# Fitting two helices to an HTH crp-type protein

The surface this binder covers runs along a short helix of the target and onto neighboring strands, mixing hydrophobic side chains with charged ones and exposed backbone. The target is an HTH crp-type domain-containing protein from Betaproteobacteria, and a 94-residue minibinder meets it with two helices.

Target sequence: MPAVENHLIELLPRKERLRLLAICEPVQLVHADVLCEPGAPTRHVYFPIEGFVSLVTLVDGRPGLEVGMVGREGMLGAQLALGVVTAPLHALVQGPGAAWRVGTGDFQRELARSPALQSGLNRYIYVLMSQLAASAACLRFHQIGPRLARWLLMSQDRAHADHFRVTHEFLAYMLGVRRVGVTAAAGALQRSGLIEYRRGDLTVLDRDGLKATACGCYDADCQAYAKLLRRDVAVPRARRDRQLPCRSLQLQTINPLP

Starting binder: DDEPMLELQLAFRRFLQVAKDPELKREMRELFLSLRDAYRRLLEAEDAADAAGDDDGDNDEVHRALREIRRELNRQLRAGRREIERATREARRQ

Backbone model:
Amino acid sequence: MPAVENHLIELLPRKERLRLLAICEPVQLVHADVLCEPGAPTRHVYFPIEGFVSLVTLVDGRPGLEVGMVGREGMLGAQLALGVVTAPLHALVQGPGAAWRVGTGDFQRELARSPALQSGLNRYIYVLMSQLAASAACLRFHQIGPRLARWLLMSQDRAHADHFRVTHEFLAYMLGVRRVGVTAAAGALQRSGLIEYRRGDLTVLDRDGLKATACGCYDADCQAYAKLLRRDVAVPRARRDRQLPCRSLQLQTINPLP
Amino acid sequence: DDEPMLELQLAFRRFLQVAKDPELKREMRELFLSLRDAYRRLLEAEDAADAAGDDDGDNDEVHRALREIRRELNRQLRAGRREIERATREARRQ
């Protein structure tokens, strides 16, 4: 698995994988780079290798809230698989690293002749929708402390690092809360020995403790990804009419992704 | 050998992680893109030949020619990889 280091590409059959890689260019992801703006035409898609991209919705024309993340488990530009050429969200590099970059024209051509790529992206879009839905519910129903722990875990999973360059103002922005709330929540995590946080430098000290603090949305996101974006995964089948869906089956604890 | 284009891409990725000289980066990117574009064109030609099917005896000759082109391109991909790896070692010393 070490050769490509992007999960969606690695799931492709060999021929389709090689064709896709033949149109890729490796590029660096630089912190704070804006990779797309909502409503703008998509010029490139990105398959992260290291680092991650924050997906931010706009409120009144300004970036307002982070609603998802894209690391090596996914891609930026998946809406092209739906025939949509405009970006739905503001996307900026939060965790620096590297990505495979593909021009939209070459990517659309490959989509048209690669059933495995199309199917994989359809499943990824569903998983991304689940992550966005979990983020919305989490914002409304969970406390800042558990939500900050979730954010840190999601970031750590994608950055493969214990250290992050992030300000209180940025965290408040990402979590949709006031700065003072972030300061209190980060302070509590720090007093518990879970993180160290000083002047925009945050270090995760105890991941297991952080995971115990995080809201259940973290585990649910991990579970959805593991169930839907692996080889030979069967989608959940409709229940028979006499059986009702169990709510707990929608969100399950899963193994972290590489 | 198994995946010369992939190995070339990984070599170029490793180069980008360490290289700082803009001229060296431009030079290696041009080498990489030249080889990547040749590889893409070969894949498109192979797909076109496969889509034509086996109804035509001339198709067998086309596939033989494409296999020769693939062998030569694979040699060029390996040579390009080595060139990029040399540039990486040089960049690390600086």
């Amino acid at each position: 698995m070490p050769a490509v280091e992007n999960h969606l590409i690695e799931l492709l059959p060999r021929k389709e994988r090689l064709r896709l890689l033949a149109i890729c260019e490796p590029v660096q992801l630089v912190h704070a780079d804006v990779l797309c703006e909502p409503g703008a035409p998509t010029r490139h898609v990105y398959f992260p290798i290291e680092g991650f991209v924050s997906l931010v919705t706009l409120v009144d024309g300004r970036p307002g809230l982070e609603v998802g993340m894209v690391g090596r488990e996914g891609m930026l530009g998946a809406q092209l698989a739906l025939g949509v050429v405009t970006a739905p969200l503001h996307a900026l590099v939060q965790g620096p690293g590297a990505a495979w970059r593909v021009g939209t024209g070459d990517f659309q051509r490959e989509l048209a002749r690669s059933p495995a790529l199309q199917s994989g992206l359809n499943r990824y879009i569903y998983v991304l929708m689940s992550q966005l839905a979990a983020s919305a519910a989490c914002l409304r129903f969970h406390q800042i402390g558990p939500r900050l722990a979730r954010w840190l875990l999601m970031s750590q999973d994608r950055a493969h690092a214990d250290h992050f360059r992030v300000t209180h103002e940025f965290l408040a922005y990402m979590l949709g809360v006031r700065r003072v709330g972030v300061t209190a929540a980060a302070g509590a995590l720090q007093r518990s020995g879970l993180i160290e946080y000083r002047r925009g430098d945050l270090t995760v000290l105890d991941r297991d403790g952080l995971k115990a603090t995080a809201c259940g949305c973290y585990d649910a996101d991990c579970q959805a990804y593991a169930k839907l974006l692996r080889r030979d995964v069967a989608v959940p089948r409709a229940r028979r009419d006499r059986q009702l869906p169990c709510r707990s089956l929608q969100l399950q604890t899963i193994n972290p992704l590489p | 050998d198994d995946e010369p284009m992939l190995e070339l891409q990984l070599a170029f990725r490793r180069f980008l992680q360490v290289a700082k000289d803009p001229e060296l980066k431009r030079e290696m990117r041009e080498l990489f893109l030249s080889l990547r574009d040749a590889y893409r064109r070969l894949l498109e030609a192979e797909d076109a030949a496969d889509a034509a099917g086996d109804d035509d005896g001339d198709n067998d000759e086309v596939h033989r020619a494409l296999r020769e082109i693939r062998r030569e391109l694979n040699r060029q991909l390996r040579a390009g990889r080595r060139e990029i790896e040399r540039a990486t070692r040089e960049a690390r010393r600086q």

All structures and binding effects here are computed, not measured. Each step makes one or more substitutions in the baseline, the best design so far.

## Around the target's Pro26

What does Leu16Val do in the binder's first helix? The leucine rests against the target's Pro26 and makes a backbone hydrogen bond to its Gln28. The variant scores far below the baseline and has no reliable pose. Valine's shorter reach may be a handicap in this setting.

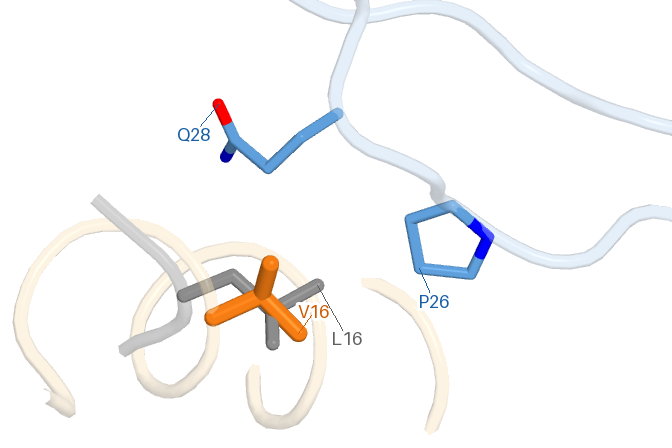
Leu16Val beside Pro26 and Gln28, with the old side chain gray, the new one orange and target residues blue. Dashes in these pictures mark polar contacts in a single prediction; only those that persist from model to model count as bonds in the text.

How do Leu10Phe, Phe12Ile, Arg29Lys and Arg36Val fare together? On the target, the leucine touches Trp100, the phenylalanine touches Pro26, the first arginine pairs with Glu25, and the second hydrogen-bonds to the backbone of Ile23 and Cys24. The set is inferior by the score. No dependable pose emerges, and no single substitution can be blamed.

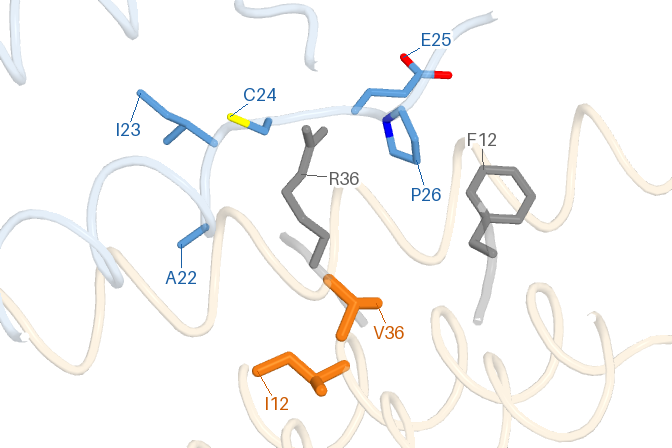
Arg36Val and Phe12Ile overlaid on the baseline pose, near target residues Ala22 through Pro26.

What about Phe12Gly, which removes the binder's ring from the target's Pro26? This is predicted to boost binding and becomes the baseline. Glycine only grazes the proline, but binder Leu16 gains contact with target Val27. The ring may have been keeping the helix from settling against the strand.

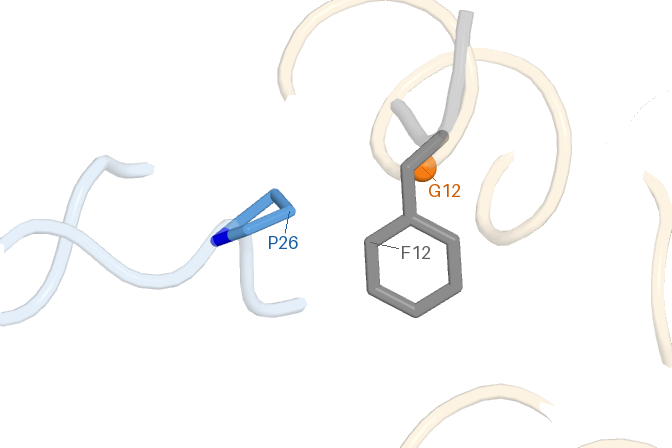
Phe12Gly next to the target's Pro26.

What happens with Phe32Arg in the binder's second helix? This phenylalanine also lies against target Pro26. The variant is far inferior by the score, and its placement is uncertain. A flexible, charged side chain is probably a poor partner for proline's nonpolar ring.

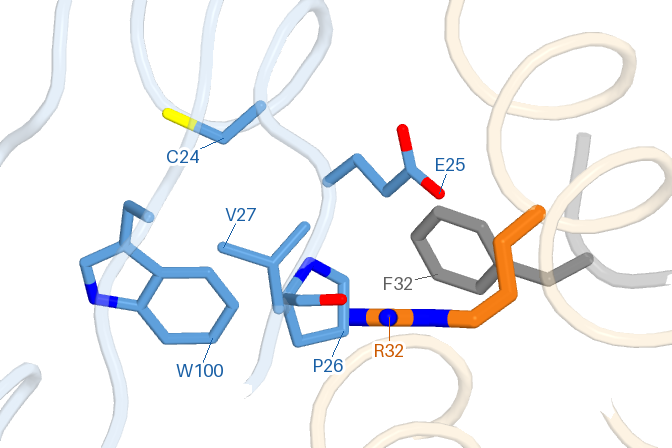
Phe32Arg overlaid on the baseline pose, near target Glu25, Pro26 and Trp100.

Where do Arg13Trp, Leu16Thr, Arg40His and Asp47Arg lead? In order, the original residues meet the target at Ile49, at Pro26 through Gln28, at Ile23 and, by a salt bridge, at Arg113. The combination scores far below the baseline. Packing and charge change at once, and there is no trustworthy pose to separate their effects.

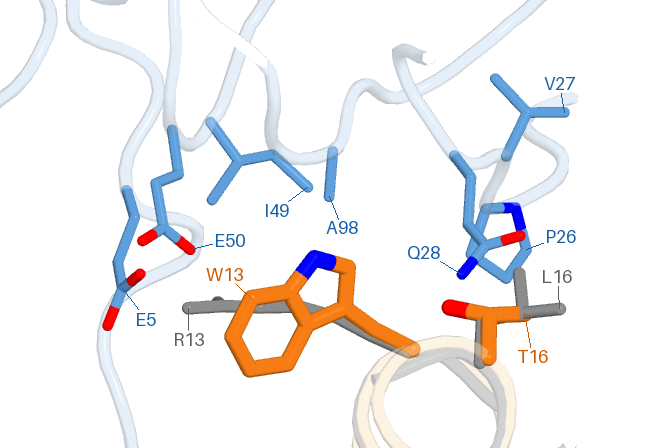
Arg13Trp and Leu16Thr overlaid on the baseline pose, near target Pro26, Gln28 and Ile49.

## The target's helix and the strands beside it

How does Met5Phe compare? The binder's methionine, early in the first helix, only brushes target Ala22. The substitution is predicted to boost binding greatly and is carried forward. The ring settles on target Leu21 and Ala22, and binder Arg36 adds a hydrogen bond to the Ala22 backbone. Better coverage of this hydrophobic patch seems to outweigh losses elsewhere, including binder Glu3's salt bridge to target Arg14.

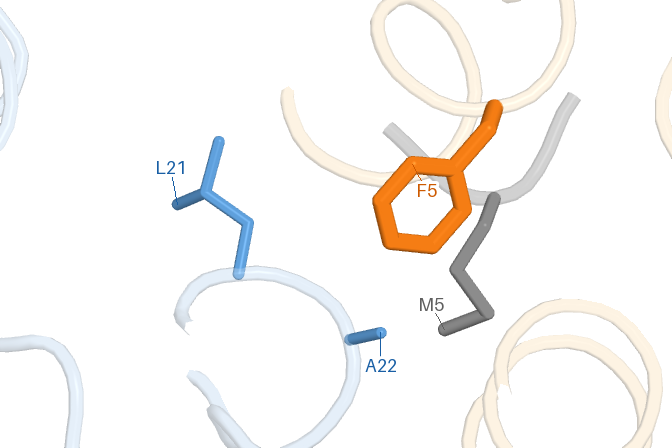
Met5Phe with the target's Leu21 and Ala22.

What comes of Arg13Lys? The binder's arginine leans on target Ile49. The score is about level, so the baseline stays. Lysine keeps that contact, reaches target Val4 and forms a salt bridge with target Glu50, without evident benefit.

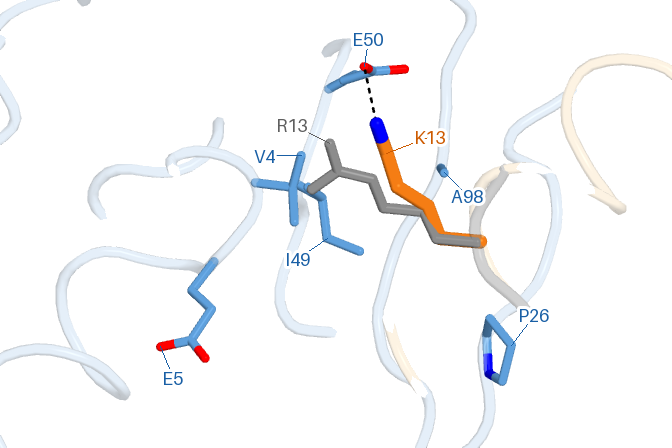
Arg13Lys among target Val4, Ile49 and Glu50.

And Arg36Ile? This second-helix arginine hydrogen-bonds to the target backbone at Ala22, Ile23 and Cys24. The substitution is predicted to diminish binding sharply, leaving no convincing pose. Isoleucine's side chain cannot donate hydrogen bonds to the carbonyls at the end of the target helix, which likely explains the loss.

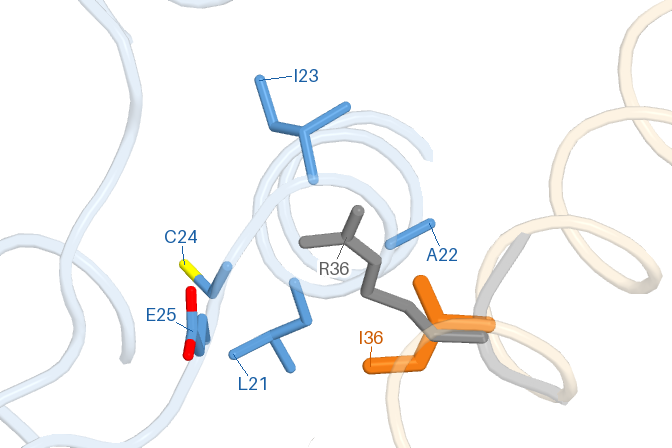
Arg36Ile overlaid on the baseline pose, near target Ala22, Ile23 and Cys24.

What if Arg36Ile comes with Leu6Ile, Arg29Tyr and Leu43Gln? Besides Arg36's backbone bonds, the binder has Leu6 skimming target Leu18 and Leu21, Arg29 pairing with target Glu25, and Leu43 resting on target Leu18 and Arg19. This variant scores far below the baseline, with no settled pose. Losing Arg36 could suffice, so the other three cannot be judged.

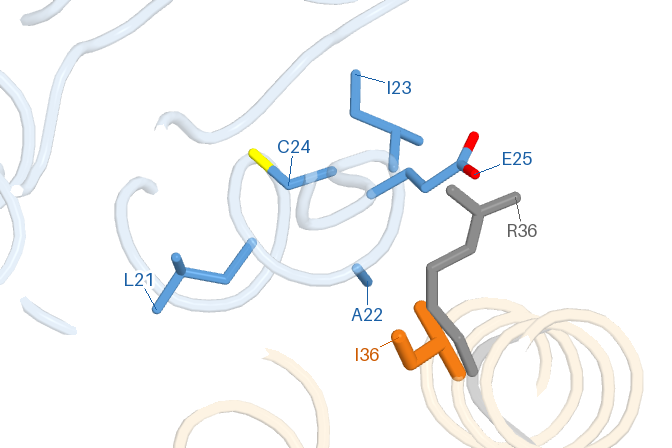
Arg36Ile from the combined variant, overlaid on the baseline pose near target Leu21 through Glu25.

What is the effect of Tyr39Phe, which removes a hydroxyl? The binder's tyrosine sits against target Ala22. The result is far inferior by the score. The binder shifts, the phenylalanine finds no steady partner, and binder Gln9 loses its packing against target Leu21. The hydroxyl may help set the pose, though the tyrosine's contacts do not show how.

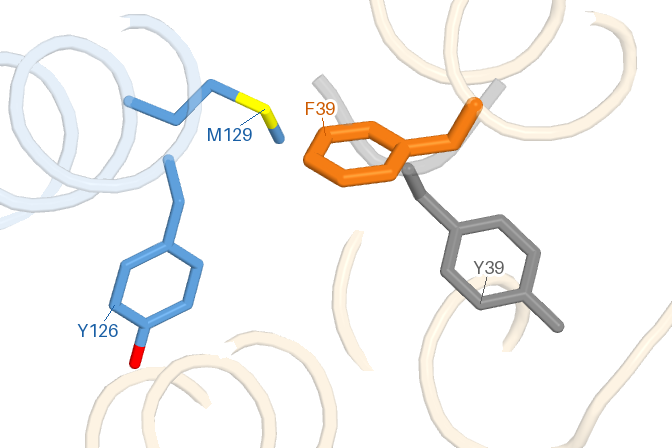
Tyr39Phe with target Tyr126 and Met129, the previous binder overlaid on the variant's pose.

How do Asp2Glu, Arg13Lys, Arg36Lys and Arg40Met work as a group? The aspartate forms a salt bridge with target Arg14, while the arginines meet the target's Ile49, helix-end backbone and Ala22, respectively. The group is predicted to diminish binding greatly and cannot be placed reliably. Lysine may not reproduce binder Arg36's spread of hydrogen bonds, but this step does not isolate that.

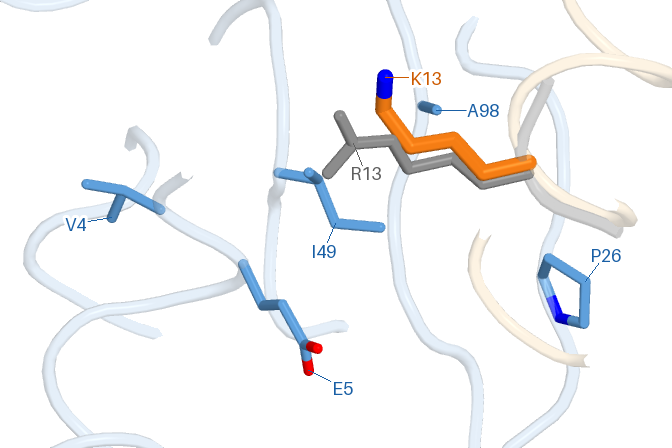
Arg13Lys from the combined variant, overlaid on the baseline pose near target Val4, Glu5 and Ile49.

## The strand surface and the interface rim

What does Arg13Met change? The binder's arginine contacts target Ile49. The two designs score about the same, and the baseline stands. Methionine spreads over target Pro26, Ile49 and Ala98 through Trp100, yet, as with lysine, extra contacts here bring no clear gain.

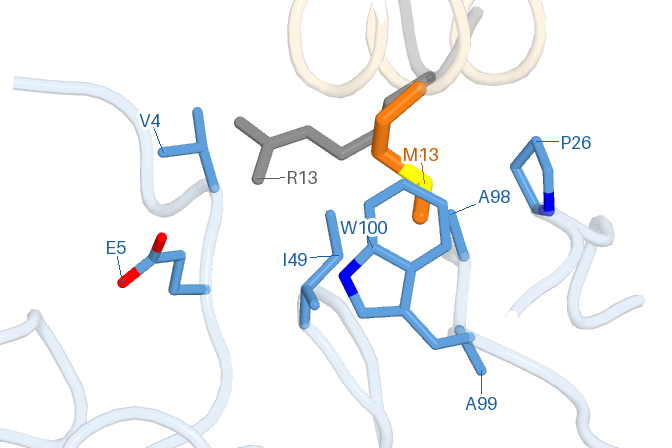
Arg13Met amid target Pro26, Ile49, Ala98 and Trp100.

What follows from Gln9Leu, Arg13Ala, Leu16Val and Ser34Ala? On the target, the glutamine touches Leu21 and Trp100 and hydrogen-bonds to the Leu21 backbone, the arginine touches Ile49, and the leucine meets Pro26 through Gln28. The serine has no steady contact. The set is superior by the score, and all four enter the baseline.

Binder Leu9 lies on target Leu21 and Trp100, plausibly a better hydrophobic match. The binder's Ala13 makes only glancing contact and its Ala34 stays clear. Its Val16 covers target Pro26 and Val27, while its Gln17 now reaches target Gln28, Gly97 and Ala98. No one substitution can take the credit. Leu16Val scores poorly alone in the starting design, so its effect apparently depends on its neighbors.

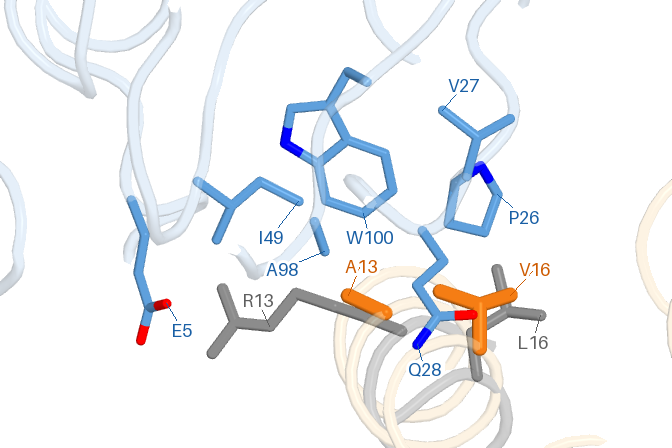
Arg13Ala and Leu16Val with target Pro26, Val27, Gln28 and Ile49.

How does Arg29His fare? The binder's arginine forms a salt bridge with target Glu25 but also sits near the like-charged target Arg101. The score hardly moves, so arginine stays. Histidine only just reaches Glu25; lost attraction and relieved repulsion may cancel.

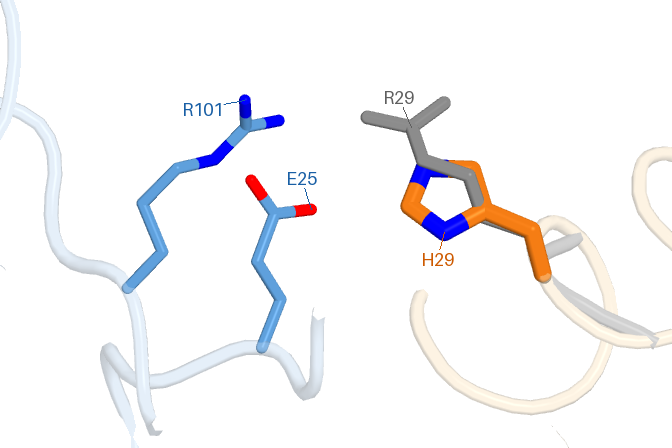
Arg29His near the target's Glu25 and Arg101.

What about Glu3Ser, at the start of the binder's first helix? The glutamate lightly touches target Pro2. Predicted binding is essentially unchanged, and the substitution is not kept. Serine makes the same faint contact, suggesting this position contributes little in this baseline.

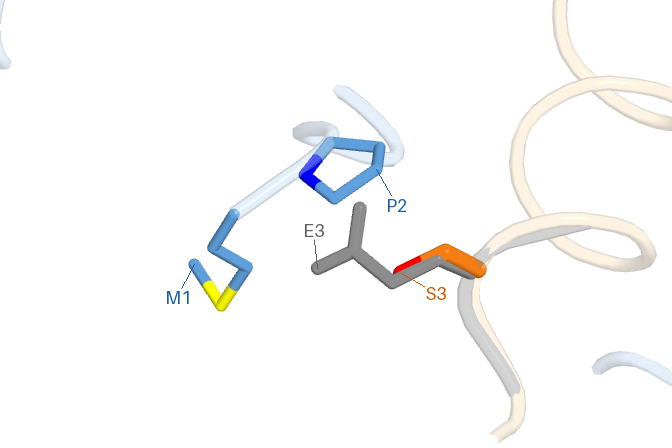
Glu3Ser beside the target's Met1 and Pro2.

Where does Val16Trp land? The binder's valine covers target Pro26 and Val27. The variant scores below the baseline. Tryptophan keeps Pro26 and makes a backbone hydrogen bond to target Gln28, but loses Val27. Binder Gln17 also loses packing with target Gly97, as do binder Arg29 and Leu33 with target Glu25. The bulky ring may nudge both helices away.

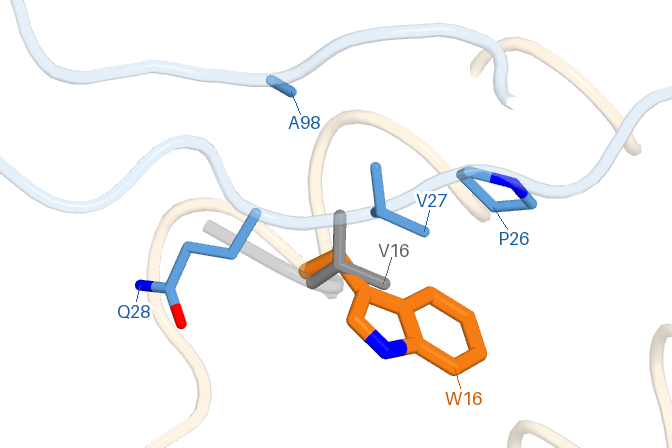
Val16Trp with target Pro26, Val27, Gln28 and Ala98.

## The whole interface

The best design carries Met5Phe, Gln9Leu, Phe12Gly, Arg13Ala, Leu16Val and Ser34Ala, and scores far above the start.

Final binder: DDEPFLELLLAGARFVQVAKDPELKREMRELFLALRDAYRRLLEAEDAADAAGDDDGDNDEVHRALREIRRELNRQLRAGRREIERATREARRQ

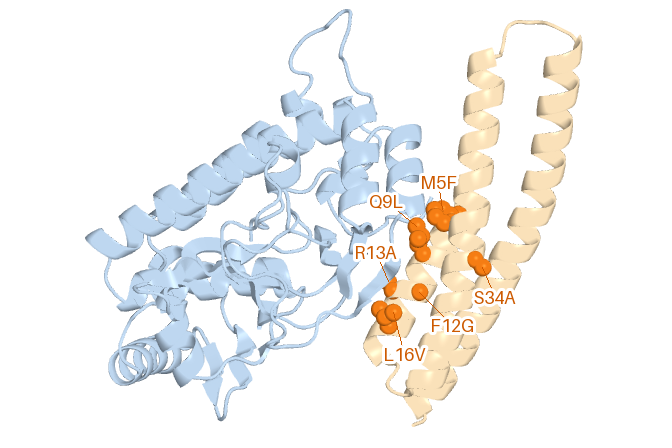
The final complex, with the target pale blue, the binder pale orange and side chains that differ from the start as orange spheres.

On the binder's first helix, the predictions favor phenylalanine at position 5, over target Leu21 and Ala22, and glycine rather than a ring at 12. Leucine at 9, alanine at 13 and valine at 16 are favored only as part of a set. Binder positions 3, 13 and 29 tolerate the single substitutions tried.

On the second helix, the predictions favor keeping Phe32 against target Pro26, Arg36 bonded to the end of the target helix, and Tyr39, hydroxyl included, against target Ala22. They argue against arginine at binder position 32, a nonpolar side chain at 36 and a residue as bulky as tryptophan at 16.